Tuning a minibinder against a YokE-like PH domain

The starting design is a 65-residue minibinder that rests two helices against the strands and loops of its target, a YokE-like PH domain-containing protein from Loigolactobacillus bifermentans. All structures and binding effects here are predicted by computer, not measured at the bench.

Target sequence: MLEPVSHGSIWDEVIEMNTYLEIIENQQAQFCYTNLYFTADSLQLTYTAGKQSTRRDTLDLTQIKQGIQDEFLGATRISFHYGDREYVFFSQGNGIIEYLTDHLGDQLVKIARTENAS

Starting binder sequence: QNFAFSLILMLFELYKKYLKKIKSKKEKKIAKEEFIKKVTKIYDQVKDDFSDDEKKEYEEIMKQA

Folding the sequences together gives this model.
């Protein structure tokens, strides 16, 4: 109980978080619950995909492409591409969006909600 | 209880909050379509893991949407 690491009060001191993840590959979506862990140069995702054993994806931050911060149902959504996969994260009020933006920052293009009434 | 059902519940709460903020009938229709599409995709992927009670709650959510 004297391990303050999981206690983190600022985002760059938060070691890991858990959240929902949508992985899109070959136009098929897969939903899972993942642990996220940022190092200086990577994002590690540890999750169970269906009935498979636990998987770990290690994503080189320099190879993350097409990072987008937009909205889904009025809440923030973050997505990016890595290789042939798209990784999608949803807001859930636990600080996950702030955690992601703190580490991914300038790799995310913010997209304002578009009004289509013209 | 599995994470997929928890995710559906979270999305339903987001959807309900969002509907309270939207003024346009067109935007409400789009929001409903987005919600139903996402939640149906989640449910269809993992519905075999849902309890009977969770399936009933899912059906009630879809009726309310």
């Amino acid at each position: 109980m004297l391990e303050p690491v999981s206690h983190g009060s600022i985002w760059d001191e938060v070691i890991e978080m858990n959240t929902y993840l949508e992985i899109i590959e070959n136009q098929q979506a897969q939903f899972c619950y993942t642990n996220l862990y940022f190092t200086a140069d990577s994002l590690q995702l540890t999750y169970t995909a269906g009935k498979q054993s636990t998987r770990r994806d290690t994503l080189d931050l320099t190879q993350i492409k097409q990072g987008i911060q937009d909205e889904f149902l009025g809440a923030t959504r973050i997505s990016f591409h890595y290789g042939d996969r798209e990784y999608v994260f949803f807001s859930q009020g636990n600080g996950i969006i702030e955690y992601l933006t703190d580490h991914l920052g300038d790799q995310l293009v913010k997209i304002a909600r578009t009004e289509n009434a013209s | 209880q599995n994470f997929a059902f928890s995710l559906i519940l979270m999305l339903f709460e987001l959807y309900k909050k969002y509907l309270k903020k939207i003024k346009s009938k067109k935007e409400k229709k789009i929001a409903k379509e987005e919600f139903i599409k996402k939640v149906t995709k989640i449910y269809d992927q993992v519905k075999d893991d849902f309890s009977d009670d969770e399936k009933k709650e899912y059906e009630e959510i879809m009726k309310q949407a």

On the binder's first helix, Phe3, Leu7 and Met10 gather around target Tyr20, while Leu11, Leu14, Tyr15 and Tyr18 cover the target from Phe72 to Ala75. On the second, Ile42 meets target Phe31, and Lys38 forms a salt bridge with target Glu22.

The Phe3Trp mutant is compared with this design, and its predicted binding is better. Both rings lie against target Tyr20, Phe31, Cys32 and Tyr33, so the larger indole probably fills the same aromatic patch more fully. This mutant becomes the running best.

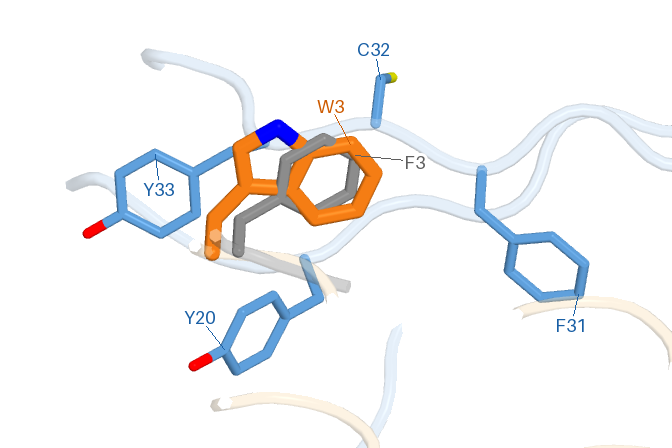
Phe3Trp, with the old side chain in gray, the new one in orange, and target Tyr20, Phe31, Cys32 and Tyr33 in blue. The close-ups each come from a single predicted structure, whose polar contacts are dashed; a bond that most other predictions lack is treated as absent in the text.

Glu34Arg is predicted to be indistinguishable from the running best. On the second helix, glutamate grazes target Phe72, whereas arginine rests on target Ala117. Trading one modest contact for another seems to gain nothing, and the swap is set aside.

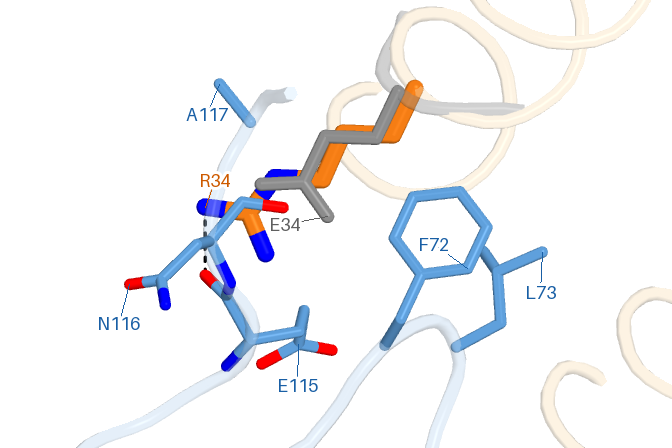
Glu34Arg beside target Phe72, Glu115, Asn116 and Ala117.

In silico, Leu7Lys sharply lowers affinity. Leucine lies on target Tyr20; lysine instead pairs with target Glu22 and touches Phe31 and Phe90, and the binder shifts. The new salt bridge probably cannot repay the cost of stripping water from a charge among aromatic rings.

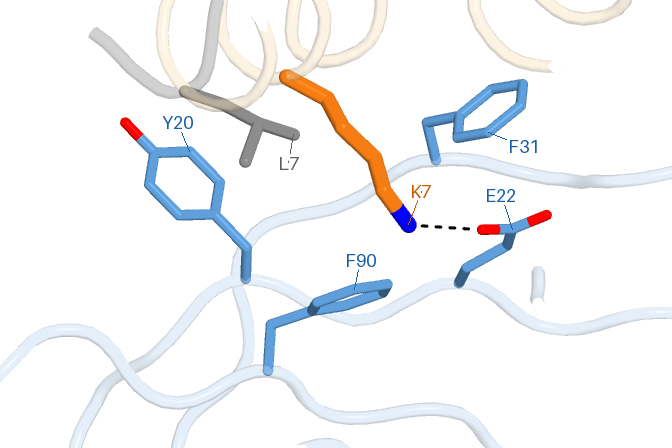
Leu7Lys among target Tyr20, Glu22, Phe31 and Phe90.

Met10Leu is expected to leave affinity intact. Leucine, similarly sized and also hydrophobic, preserves methionine's contacts with target Tyr20 and Gln92. The running best keeps methionine.

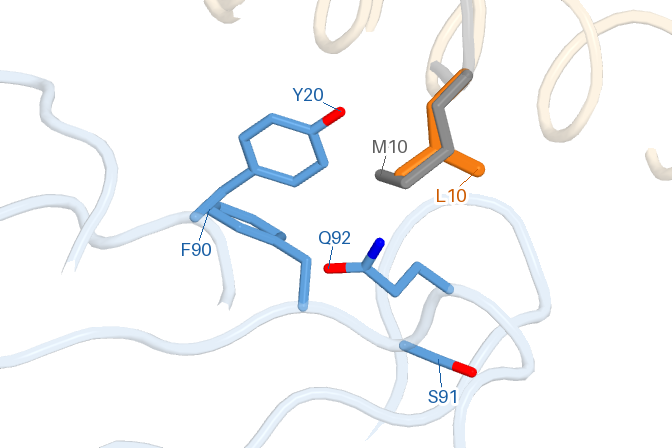
Met10Leu near target Tyr20, Phe90, Ser91 and Gln92.

Together, Ser6Met, Leu11Asp and Glu27Gln compromise predicted affinity. Binder position 6 only brushes target Tyr20 either way. Asp11 largely gives up leucine's contact with target Phe72, and two salt bridges disappear: binder Glu27 to target Arg113, and binder Lys38 to target Glu22. Any of these losses could contribute.

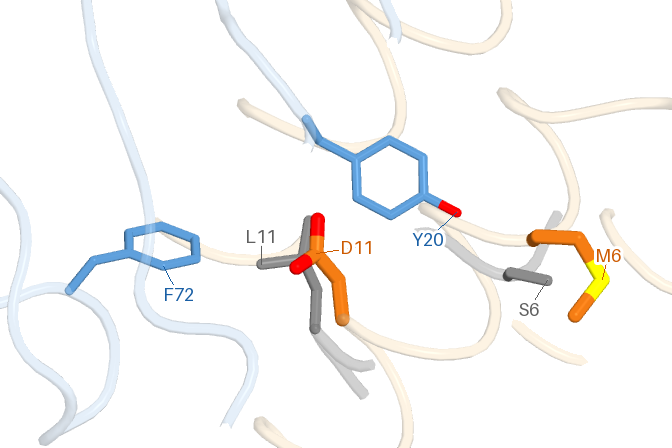
Leu11Asp and Ser6Met with target Tyr20 and Phe72.

With Glu27Asp, the modelled binder is neither tighter nor weaker, and glutamate stays. The shorter acid, on the second helix, loses the salt bridge to target Arg113, which suggests that this pairing matters little.

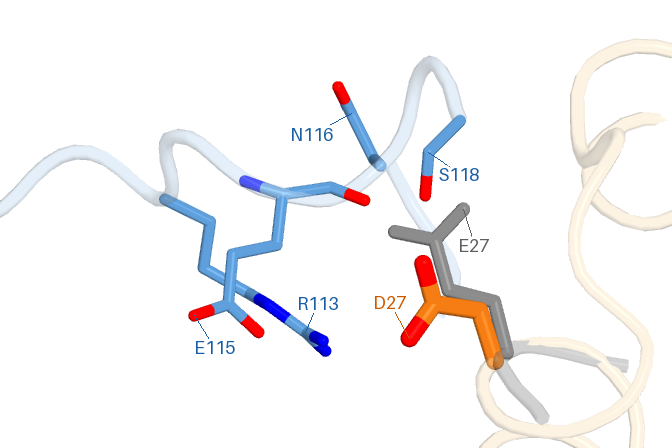
Glu27Asp near target Arg113, Glu115, Asn116 and Ser118.

The mutant combining Leu14Asn, Glu34Arg and Val46His is predicted to bind better than the running best. Binder Asn14 only skims target Ala75, where leucine made firm contact. Arg34 now lies against target Phe72 and Glu115 and hydrogen-bonds to Asn116. Further along the second helix, where valine had no steady partner, His46 reaches target Phe31 and bonds to its backbone, while neighbouring Gln45 gains a bond to the backbone of target Ala29.

These hydrogen bonds plausibly help, but no single swap can take the credit, and Glu34Arg alone was neutral. All three join Trp3 in the running best.

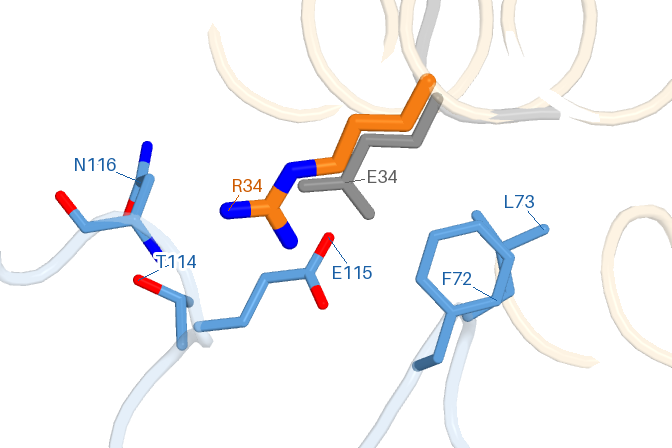
Glu34Arg with target Phe72, Leu73, Thr114, Glu115 and Asn116.

Trp3Phe, Leu7Ile and Lys38Tyr together are predicted to bind far more loosely. The smaller ring at binder position 3 loses target Phe31 and Cys32, although Ile7 keeps target Tyr20 and adds Phe31. Tyr38 reaches target Phe90 but replaces the Glu22 salt bridge with a hydrogen bond. Binder Met10 and Leu11 also leave their usual partners. Reversing the tryptophan swap probably hurts, though the three effects cannot be separated.

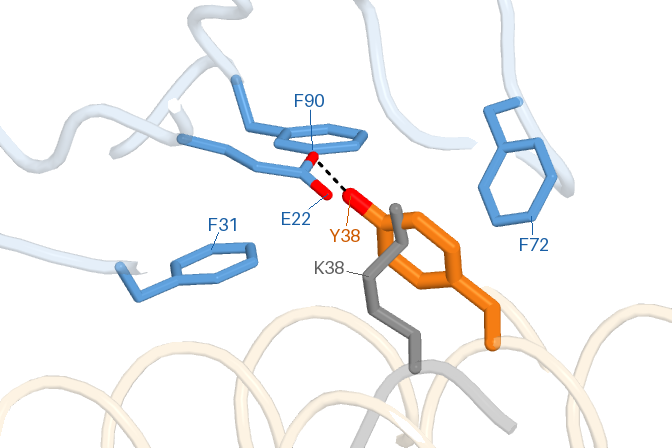
Lys38Tyr among target Glu22, Phe31, Phe72 and Phe90.

The computed affinity of Ile30His is on par with the running best. Neither side chain at this second-helix position holds a lasting contact with the target, and isoleucine stays.

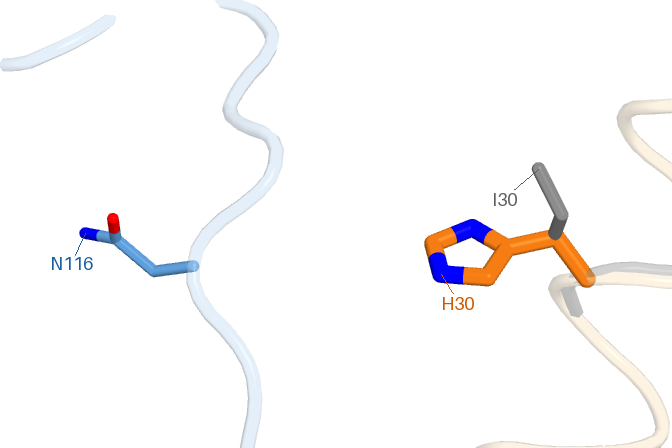
Ile30His shown with target Asn116.

Met10Arg is expected to lower affinity. Arginine bonds to the backbone of target Gln92 but leaves Tyr20, and binder Tyr15 loses target Leu73. The polar gain apparently does not replace the lost hydrophobic contact.

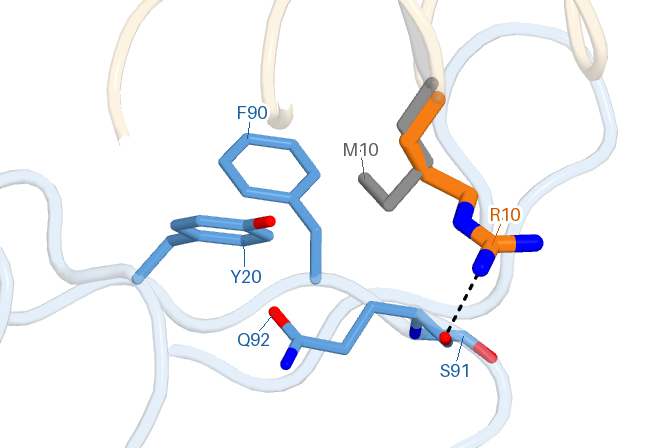
Met10Arg near target Tyr20, Phe90, Ser91 and Gln92.

Met10Phe compromises predicted affinity. The ring settles on target Ala75 and Ser91 instead of Tyr20 and Gln92, while binder Leu11 and Tyr15 lose target Phe72 and Leu73, respectively. Hydrophobicity alone seems insufficient here, perhaps because a rigid ring cannot follow methionine's path.

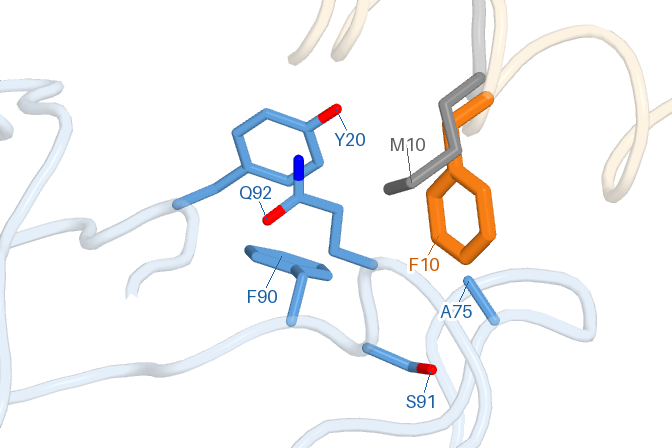
Met10Phe with target Tyr20, Ala75, Ser91 and Gln92.

Once Tyr15Asn, Arg34Tyr and Gln45Met are introduced, the binder is predicted to be far weaker. The replaced residues engaged target Leu73, the Phe72 and Asn116 region, and the strand from Ala29 to Phe31. Methionine cannot reproduce glutamine's side-chain hydrogen bonds, but the mutant cannot be placed reliably on the target, so there are no new contacts to explain the drop.

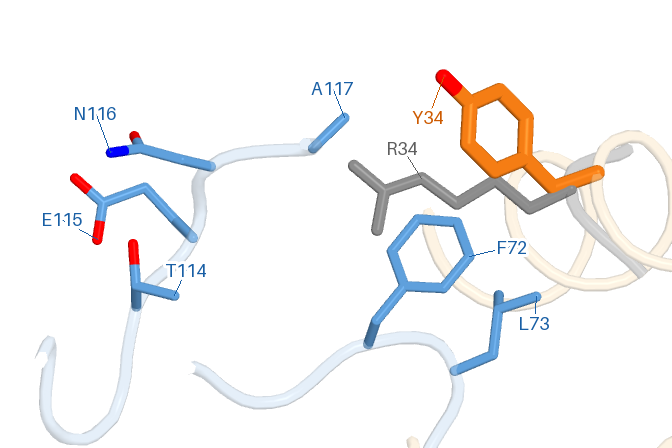
Arg34Tyr with target Phe72, Leu73, Glu115 and Asn116.

Set against the running best, the mutant with Met10Ser, Ile42Gly and Gln45Thr has equivalent predicted binding. Ser10 still touches target Tyr20 and bonds to Gln92. Gly42 gives up most of the contact with target Phe31, and Thr45 keeps the backbone bond to target Ala29 but not Phe31. The binder shifts, bringing its Trp3 to target Thr48 and Gly50, which may offset the losses. None of these swaps is kept.

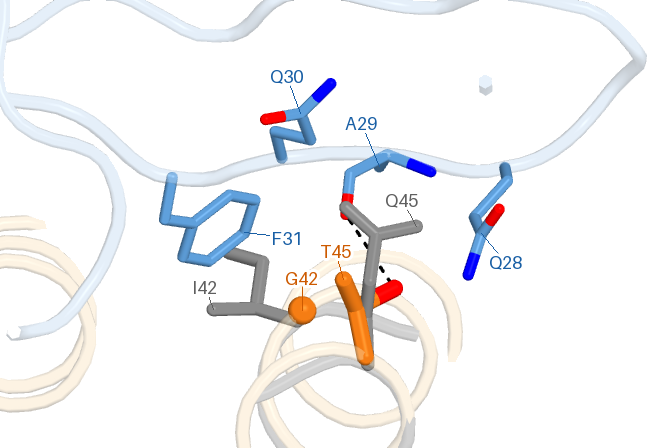
Gln45Thr and Ile42Gly near target Gln28 to Phe31, with the old binder laid onto the new pose.

Tyr15Arg probably makes no difference to predicted binding. Arginine rests on target Leu73 as tyrosine does, presumably using the hydrocarbon part of its side chain, so a ring seems optional here. The running best retains tyrosine.

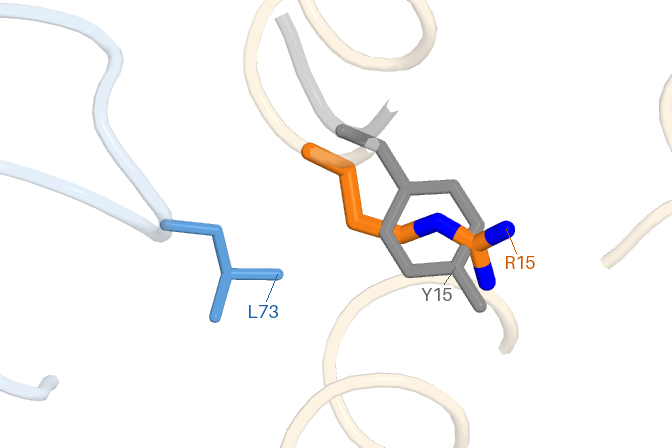
Tyr15Arg beside target Leu73.

In silico, affinity falls steeply with Ser6Met, Leu7Asp and Arg34Ser. Binder position 6 again hardly engages. Asp7 leaves target Tyr20 for Phe31 and puts a negative charge near target Glu22, while Ser34 keeps target Phe72 but loses Glu115 and Asn116. Trouble from a charge at position 7 would fit the Leu7Lys result, although this mutant does not isolate it.

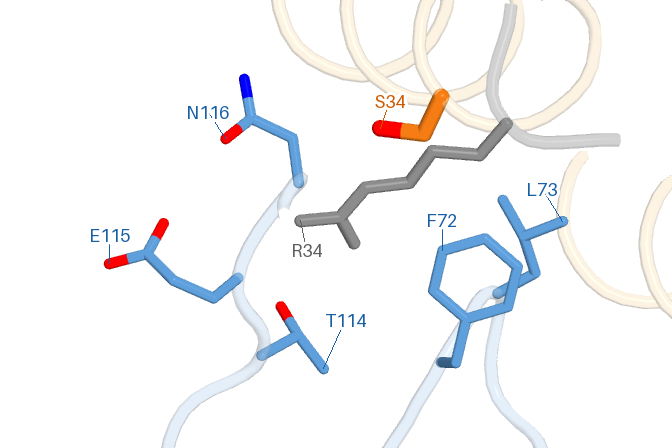
Arg34Ser with target Phe72, Leu73, Glu115 and Asn116.

Leu11Glu is expected to lower affinity greatly. Glutamate makes only glancing contact with target Phe72, which leucine covered, and binder Lys38 loses its salt bridge to target Glu22. The mutant containing Leu11Asp shows the same losses, suggesting that an acid here both suits the ring poorly and disturbs the charge pair.

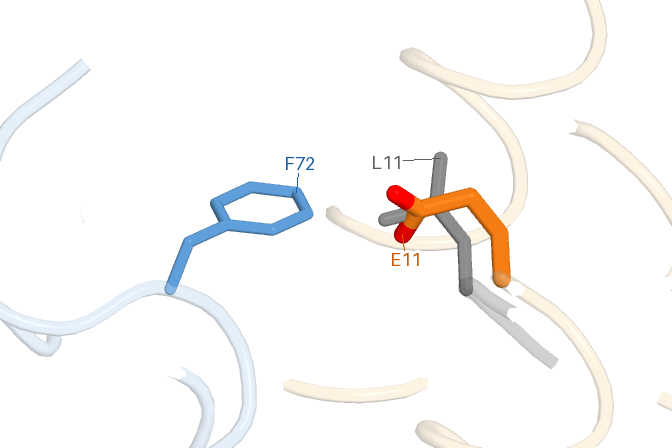
Leu11Glu beside target Phe72.

The best design overall carries Phe3Trp, Leu14Asn, Glu34Arg and Val46His. It is predicted to bind far better than the start, and its interface is modelled with confidence.

Final binder sequence: QNWAFSLILMLFENYKKYLKKIKSKKEKKIAKERFIKKVTKIYDQHKDDFSDDEKKEYEEIMKQA

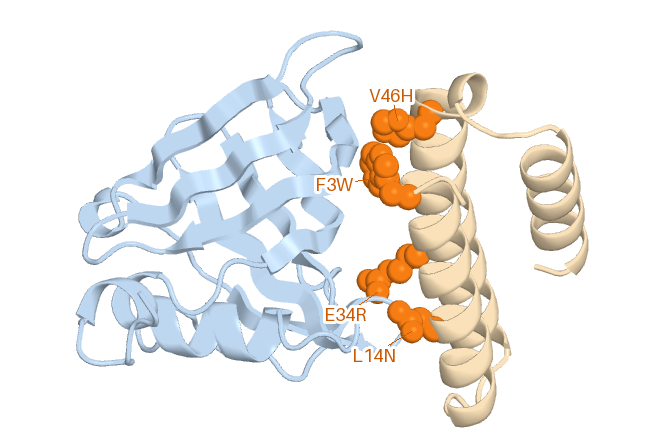
The final complex, with the target in pale blue, the binder in pale orange and the changed side chains as orange spheres.

For this target, the predictions favor a hydrophobic face on the binder's first helix: tryptophan at 3 on the aromatic patch, leucine at 7 on target Tyr20, and leucine at 11 on target Phe72. Position 10 does best with a side chain that stays on target Tyr20, such as methionine or leucine. On the second helix, they favor Lys38 paired with target Glu22, along with hydrogen-bonding residues: Arg34 toward target Asn116, and Gln45 and His46 along the target backbone near Phe31. Support for these second-helix choices comes from contacts and combined swaps.

Binder positions 15, 27 and 30 tolerate the single swaps tried. The predictions argue against charge at 7, acids at 11, and arginine or phenylalanine at 10, even when such a swap offers a new salt bridge or hydrogen bond.